# Substitutions in a minibinder against ribosomal protein eL30

The target is large ribosomal subunit protein eL30.

Target sequence: MVAAKKQKKTIESINSRLALVMKSGKYCLGYKQTLKTLRQGKAKLVIIAKNAPPLRKSEIEYYALLAKTGVHHYSGNNIELGTACGKYYRVCTLAITDPGDSDIITTLPESQV

Starting minibinder: SDDDDEDDDQEEENDEEEDEEDEELAKIAPELYALRRRARRMARRARRLIRLLKRLGLDPEFIRRLRRLKRRLRRIAREVRRQALAAANQ

Co-folded model of the target and the binder:
Amino acid sequence: MVAAKKQKKTIESINSRLALVMKSGKYCLGYKQTLKTLRQGKAKLVIIAKNAPPLRKSEIEYYALLAKTGVHHYSGNNIELGTACGKYYRVCTLAITDPGDSDIITTLPESQV
Amino acid sequence: SDDDDEDDDQEEENDEEEDEEDEELAKIAPELYALRRRARRMARRARRLIRLLKRLGLDPEFIRRLRRLKRRLRRIAREVRRQALAAANQ
């Protein structure tokens, strides 16, 4: 009974923090821009949708490991992540370069691994 | 660990054999071959980095995570090959 409610609160909390990044921070959306941002060393956090293709997911995780950048595995699909970013299109991956006013980076320490 | 080093050496030998075998896959299923080649190339880069970091005695936890990613990439490459062979047998 309570476990499903906890998971919903966690997703809503992440979505709220992500919305604040979109409003006050800096970011890149999409697979190609996320890889570029990681290779440049500018990414502070990467978020990957649940349904990301396995090779893309592994590639992003590889470059994030090299850059010592945390990765959050979003529990929703690319439609849900796109909506959370305030977009009308799907977002499979994204990189946050400046969290702005959001505490999303400090709040998600277990996203690594 | 010494077991991990033996796995890396065996993977290198297998990679050489698979490069020859994959020439036929490139003819049968070129798009799946390209995906497999990309995954295998990344796994080889990871193996080379693992060897370097171990030689330098650096960060064992980083090496363990990198090994996990290498094994995942190799698994992806095997699955793509399986898909290509299954499609050819339809």

All structures and outcomes described here are computed rather than measured, and real binding may differ.

## The helical face around target Leu55 and Tyr62

The first candidate changes binder Met42 to Lys and Leu73 to Tyr. Met42, on helix 2, lies against target Glu59, Tyr62 and Tyr63, while Leu73, on helix 3, meets target Ser58. If the binder takes on both substitutions, its engagement with the target is expected to be preserved. However, it adopts a different pose in which neither new residue keeps a steady contact, so the tie says little about what the original interface tolerates. The starting design remains the incumbent, the best design so far and the basis for the next candidate.

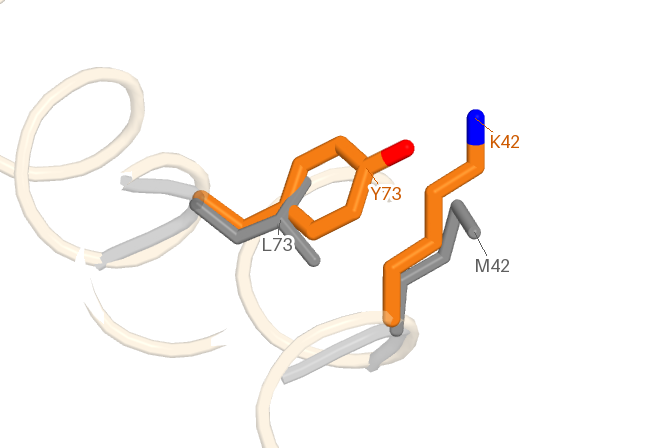
Met42 to Lys and Leu73 to Tyr, with the old binder laid onto the new pose, old side chains gray and new ones orange; target residues, otherwise blue, are too distant to be drawn. Only one of the repeated predictions is pictured each time, with dashes for its possible hydrogen bonds; the discussion ignores those that don't recur across predictions.

The next substitution is Ala46 to Leu, at a helix 2 residue that only grazes target Tyr62. This variant is predicted to bind less avidly than the incumbent. It cannot be placed on the target with confidence, perhaps because leucine needs more room than this site offers.

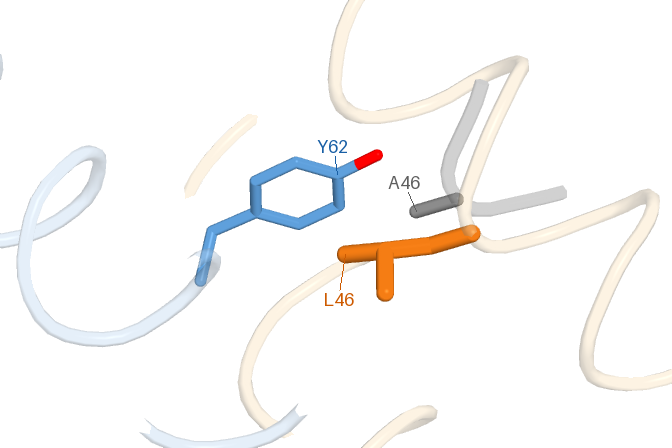
Ala46 to Leu, beside target Tyr62.

On helix 3, Arg72 to Leu replaces a residue that forms a salt bridge with target Glu61. Binding after this substitution is predicted to be weaker, and no reliable pose emerges. Leucine cannot pair with a carboxylate, which suggests that the charge pair helps to position the helix.

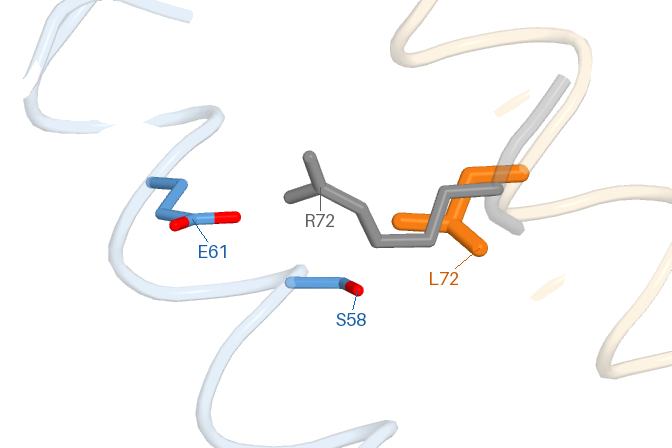
Arg72 to Leu, with target Ser58 and Glu61.

Two turns farther along, Val80 to Tyr alters a residue with no persistent target contact. The variant is predicted to be strongly affinity-enhancing and becomes the incumbent. Tyr80 rests on target Leu55, probably because its ring reaches a hydrophobic surface that the short valine cannot. Elsewhere, binder Arg65 gains a hydrogen bond to the backbone of target Val113, and binder Arg38 stops packing against target Glu59.

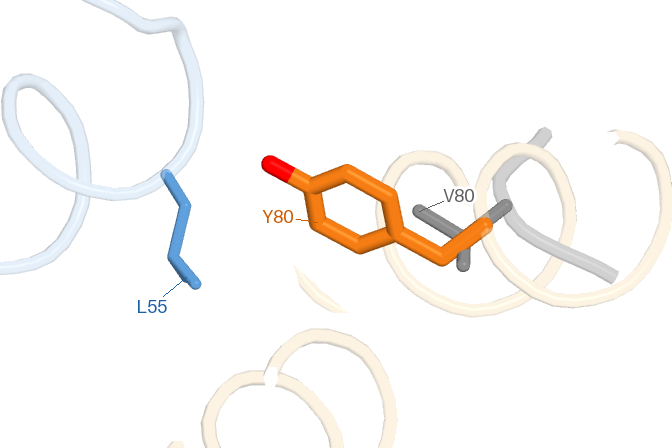
Val80 to Tyr, with target Leu55.

## The surface around target Tyr63 and Leu65

Met42 to Phe is next combined with Phe62 to Met. The original Met42 contacts target Glu59, Tyr62 and Tyr63, and Phe62, on helix 3, contacts target Leu65. In the prediction this binder performs like the incumbent, and the pair is not retained. Both new side chains keep the same partners, binder Arg38 again packs against target Glu59, and binder Asp59 forms a salt bridge with target Lys68. Exchanging one large hydrophobic residue for another appears to conserve the packing, although opposing effects could also cancel.

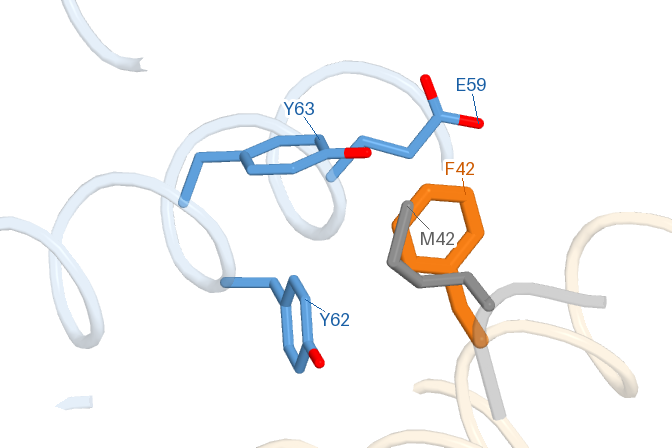
Met42 to Phe, with target Glu59, Tyr62 and Tyr63.

Another candidate pairs Phe62 to Met, again at the contact with target Leu65, with Tyr33 to Ala, at a helix 2 position without a steady target partner. With these substitutions, engagement is expected to be enhanced, and both pass into the new incumbent. Met62 stays against target Leu65, while Ala33 makes no lasting contact. Binder Leu49 now meets target Leu66, and the hydrogen bond from binder Arg65 to target Val113 disappears. A small adjustment in how the helices sit may be responsible, but neither substitution is tested alone, so neither can take the credit.

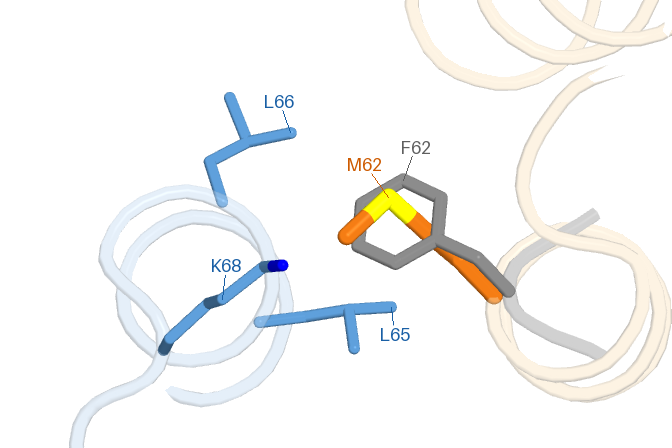
Phe62 to Met, with target Leu65, Leu66 and Lys68.

## The edge near target Pro54 and Leu55

Ala84 to Ile enlarges a residue late in helix 3 that has no regular contact with the target. The variant is predicted to be affinity-preserving and is not adopted. Ile84 also finds no partner. At target Leu55, binder Leu35 gains a contact and binder Tyr80 loses one, while binder Leu49 leaves target Leu66. The gained hydrophobic contact may partly compensate for those lost.

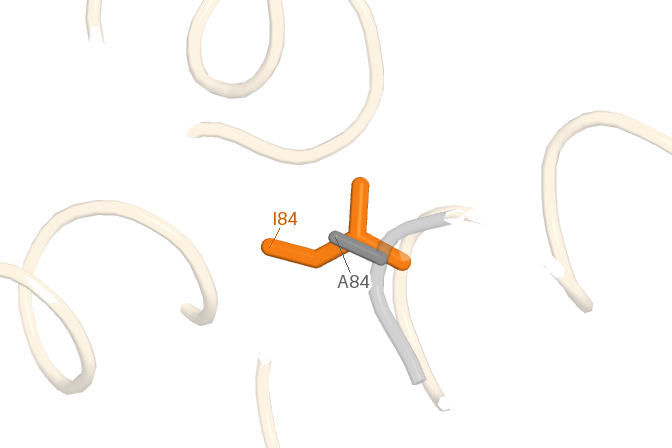
Ala84 to Ile, with no target residue near enough to draw.

On helix 2, Ala39 to Val changes a residue that lightly brushes target Leu55. This variant is predicted to bind far less avidly than the incumbent, and it yields no dependable pose. Valine adds just two methyl groups, so the size of the loss suggests a tightly confined site. Its lower preference for helices may also contribute.

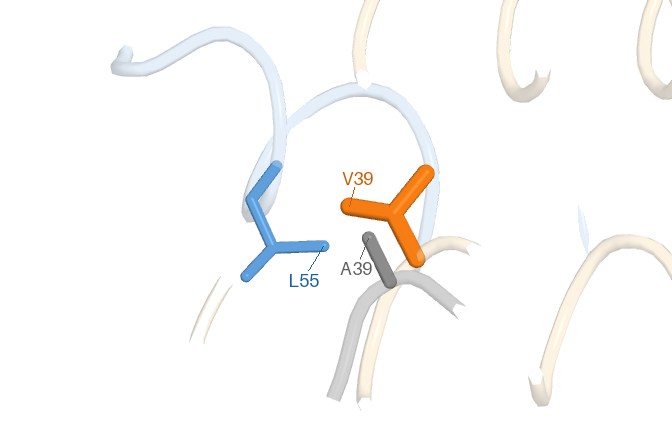
Ala39 to Val, beside target Leu55.

Arg72 to Tyr and Ile76 to Met are then made together. In the incumbent, Arg72 forms a salt bridge with target Glu61 and a hydrogen bond with target Ser58, close to the like charge of target Lys57. Ile76 covers target Pro54 and Leu55. As modelled, the binder underperforms the incumbent. Met76 keeps both partners, but Tyr72 only skims target Pro54 and Ser58. Binder Tyr80 also leaves target Leu55, while binder Arg45 comes against target Tyr62. The lost salt bridge is a plausible cause, in line with the earlier leucine at position 72, although Met76 may share in the effect.

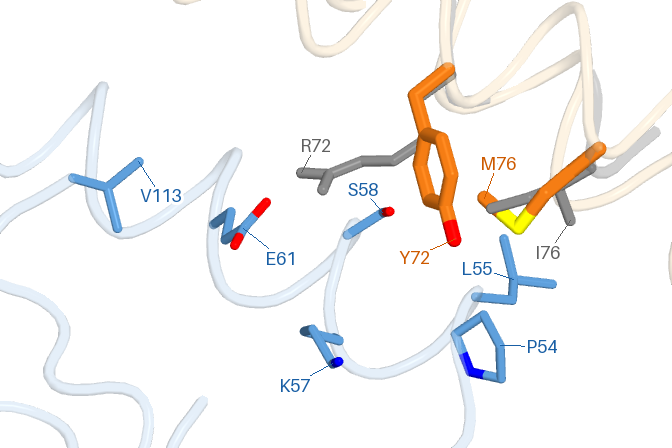
Arg72 to Tyr and Ile76 to Met, with target residues including Pro54, Leu55, Ser58 and Glu61.

## The centre of the interface

Met42 to Tyr returns to the binder residue lying against target Glu59, Tyr62 and Tyr63. If the binder takes on this substitution, engagement is expected to be preserved, so the incumbent stands. Tyr42 keeps those contacts and adds a hydrogen bond to target Tyr63. Binder Arg38, Arg45 and Leu69 also gain packing against target Glu59, Tyr62 and Val113, respectively. These additions bring no evident benefit, possibly in part because a new hydrogen bond must repay the cost of taking polar groups out of water.

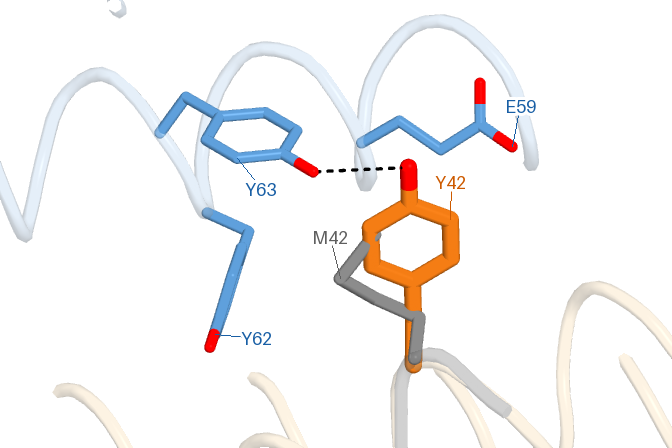
Met42 to Tyr, with target Glu59, Tyr62 and Tyr63.

Leu69 to Lys affects a helix 3 residue seated against target Ser58, Glu61 and Tyr62. The variant is predicted to bind much less avidly than the incumbent. Lys69 lies along target Glu61 and Leu65, without forming a salt bridge, and no longer meets target Ser58 or Tyr62. The likely explanation is that a branched hydrophobic group suits the neighbouring aromatic ring, whereas lysine brings an unpaired charge into the interface.

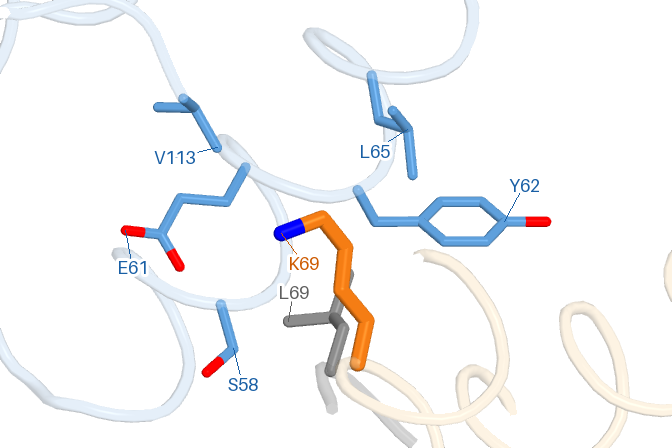
Leu69 to Lys, with target Ser58, Glu61, Tyr62, Leu65 and Val113.

## Helix 1 and the margins of helix 2

Asp19 to Glu and Glu23 to Ala both fall in the binder's acidic helix 1, where neither original residue holds a target contact. Predicted binding is about the same, and the pair is set aside. The new residues likewise stay off the target, which probably explains the tie, although binder Leu69 picks up a contact with target Val113.

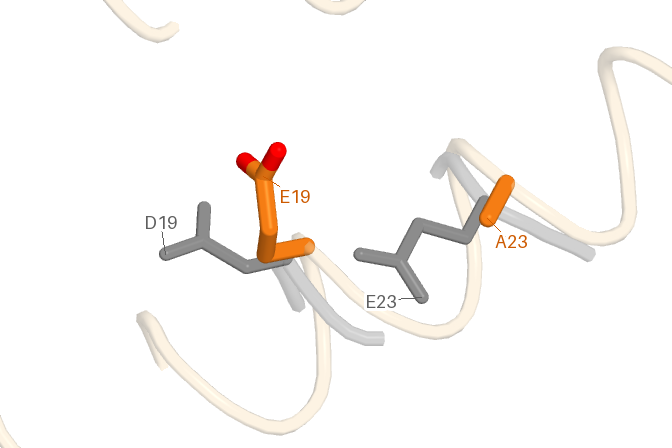
Asp19 to Glu and Glu23 to Ala, with no target residue within drawing range.

The following candidate joins Asp15 to Glu, at a helix 1 position with no stable partner, with Ala46 to Ser, at the glancing contact with target Tyr62. It is classed as affinity-preserving in the prediction and is not carried forward. Glu15 remains unengaged, and Ser46 touches target Tyr62 as lightly as alanine does. Taken with the leucine variant, this suggests that small size matters more than polarity at position 46.

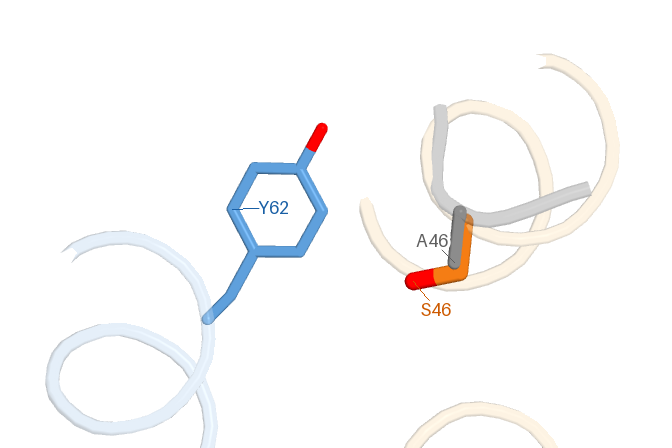
Ala46 to Ser, beside target Tyr62.

Asp22 to Glu, on helix 1, and Leu52 to Arg, on helix 2, replace residues without sustained target contacts. This binder is expected to perform like the incumbent, which is kept. Neither new side chain engages the target, though binder Leu69 again reaches target Val113. The charge at position 52 is presumably tolerated because it can stay in solvent.

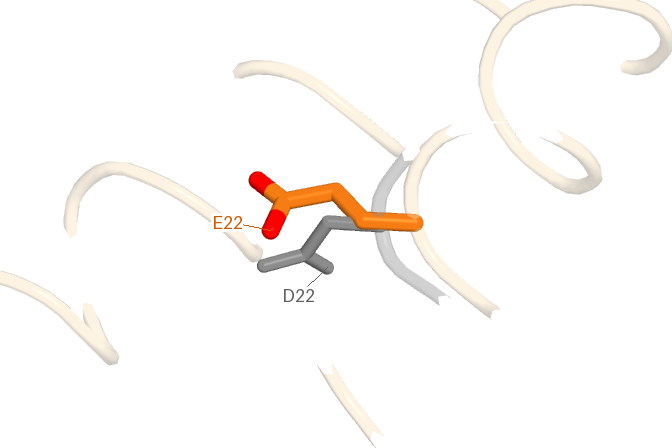
Asp22 to Glu, with no target residue close enough to show.

## The surface between target Leu55 and Glu59

Ala39 to Phe puts an aromatic ring where the binder's alanine just reaches target Leu55. With this substitution, engagement is expected to be severely impaired. No trustworthy pose is obtained, as with valine. Since a branched and an aromatic side chain fare alike, lack of space is the simplest inference.

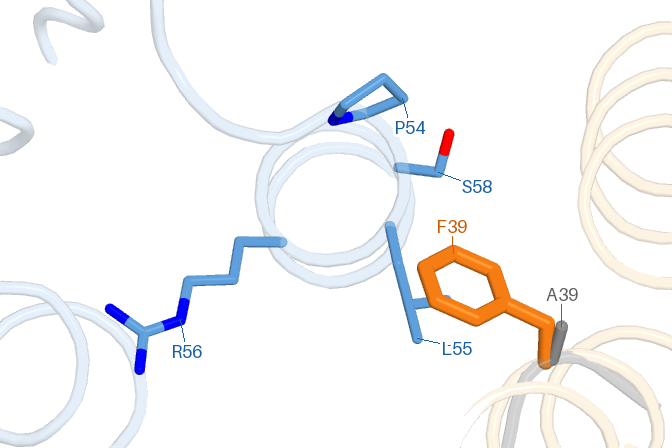
Ala39 to Phe, with the variant laid onto the earlier design's pose beside target Pro54, Leu55, Arg56 and Ser58.

Leu73 to Phe puts the same ring where the binder's leucine contacts only target Ser58. The variant is predicted to bind more avidly than the incumbent, and takes its place. Phe73 spans target Leu55, Ser58, Glu59 and Tyr62, while binder Leu69 exchanges target Ser58 for Val113. The ring appears to fill space along the target helix that leucine leaves open. Tyrosine makes no such contacts in the first candidate, which could reflect its hydroxyl group, the accompanying Lys42 or the different parent design.

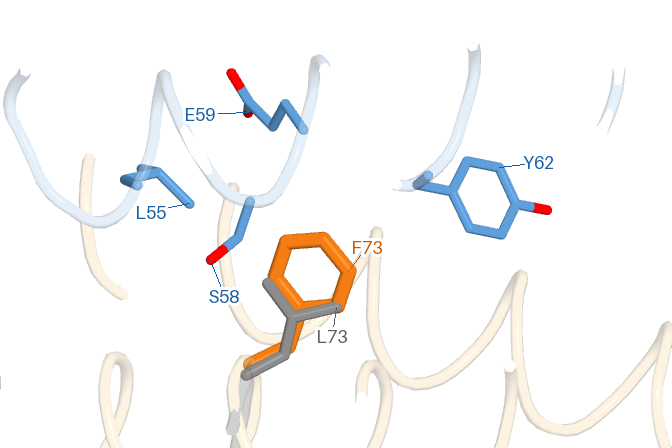
Leu73 to Phe, with target Leu55, Ser58, Glu59 and Tyr62.

## The target's C terminus and the periphery

Arg68 to Ile changes a helix 3 residue that lies against target Val113 and donates a hydrogen bond to its backbone. Computed binding is about the same, and arginine is retained. Ile68 keeps the packing without the hydrogen bond, suggesting that this bond to a probably mobile chain end contributes little.

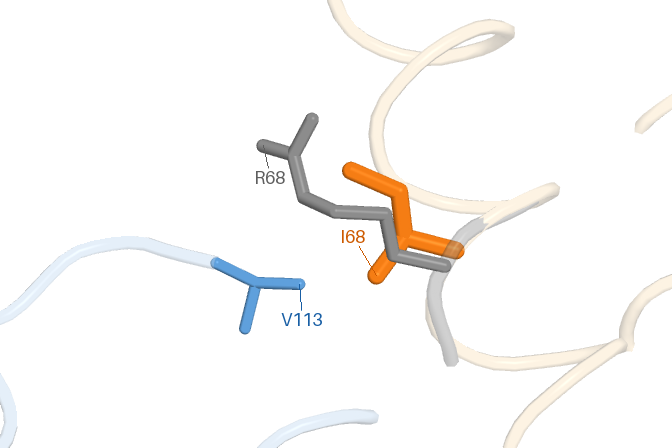
Arg68 to Ile, with target Val113.

Met62 to Val shortens the binder side chain resting on target Leu65. The variant is predicted to be affinity-preserving and does not displace the incumbent. Val62 makes only marginal contact with that leucine, so close packing from this position seems dispensable.

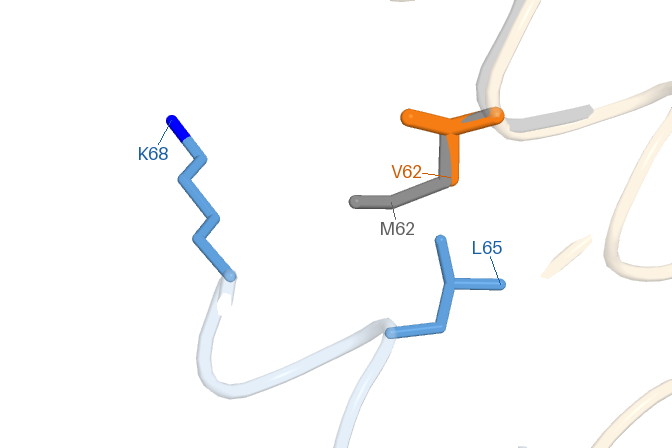
Met62 to Val, with target Leu65 and Lys68.

Pro30 to Gly, on helix 2, is combined with Arg81 to Glu, on helix 3, and neither original residue consistently touches the target. The modelled binder performs like the incumbent, and the pair is not kept. Gly30 and Glu81 also lack target partners, so the changes in flexibility and charge apparently leave the binding face undisturbed.

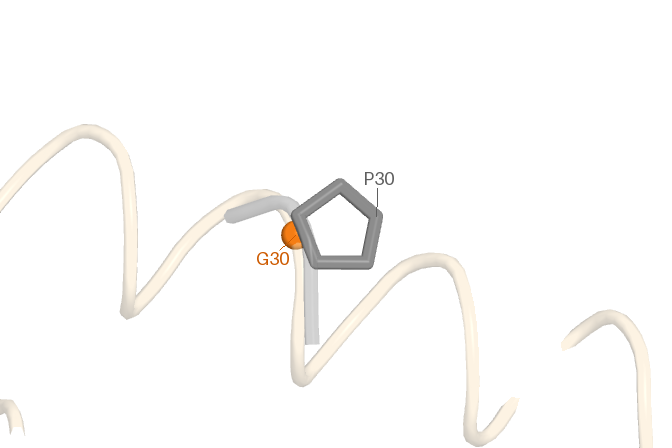
Pro30 to Gly, with no target residue near enough to appear.

## What the eL30 surface asks of a binder

The best design overall is the Leu73 to Phe candidate, which also carries Tyr33 to Ala, Phe62 to Met and Val80 to Tyr. It is predicted to bind far better than the starting design, and its interface is modelled with confidence.

Final sequence: SDDDDEDDDQEEENDEEEDEEDEELAKIAPELAALRRRARRMARRARRLIRLLKRLGLDPEMIRRLRRLKRRFRRIAREYRRQALAAANQ

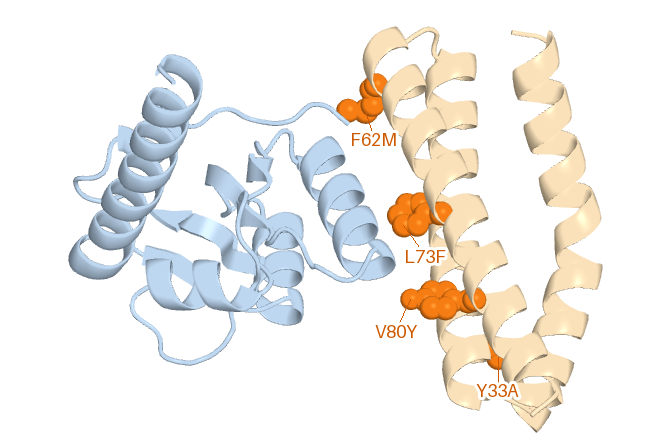
The whole final complex, with the target pale blue, the binder pale orange and the side chains that differ from the start as orange spheres.

The predictions favor a hydrophobic stripe along binder helix 3, laid against the target helix from Pro54 to Leu65. It comprises leucine at 69, phenylalanine at 73 and tyrosine at 80, supported by binder Leu66 and Ile76, whose individual contributions are not isolated. On helix 2, position 42 suits a large uncharged residue such as methionine or tyrosine against target Tyr62 and Tyr63, and binder Leu49 covers target Leu66. Binder position 62 accepts methionine or valine, and position 68 arginine or isoleucine.

Beside this packing, the predictions favor arginine at 72, paired with target Glu61. Binder Arg38 similarly pairs with target Glu59 and hydrogen-bonds to target Tyr31, although it is never varied. The predictions also favor small residues where room appears limited, with alanine at 39 and alanine or serine at 46. The changes they disfavor are added bulk at those two positions, lysine in place of binder Leu69, and loss of the positive charge at position 72.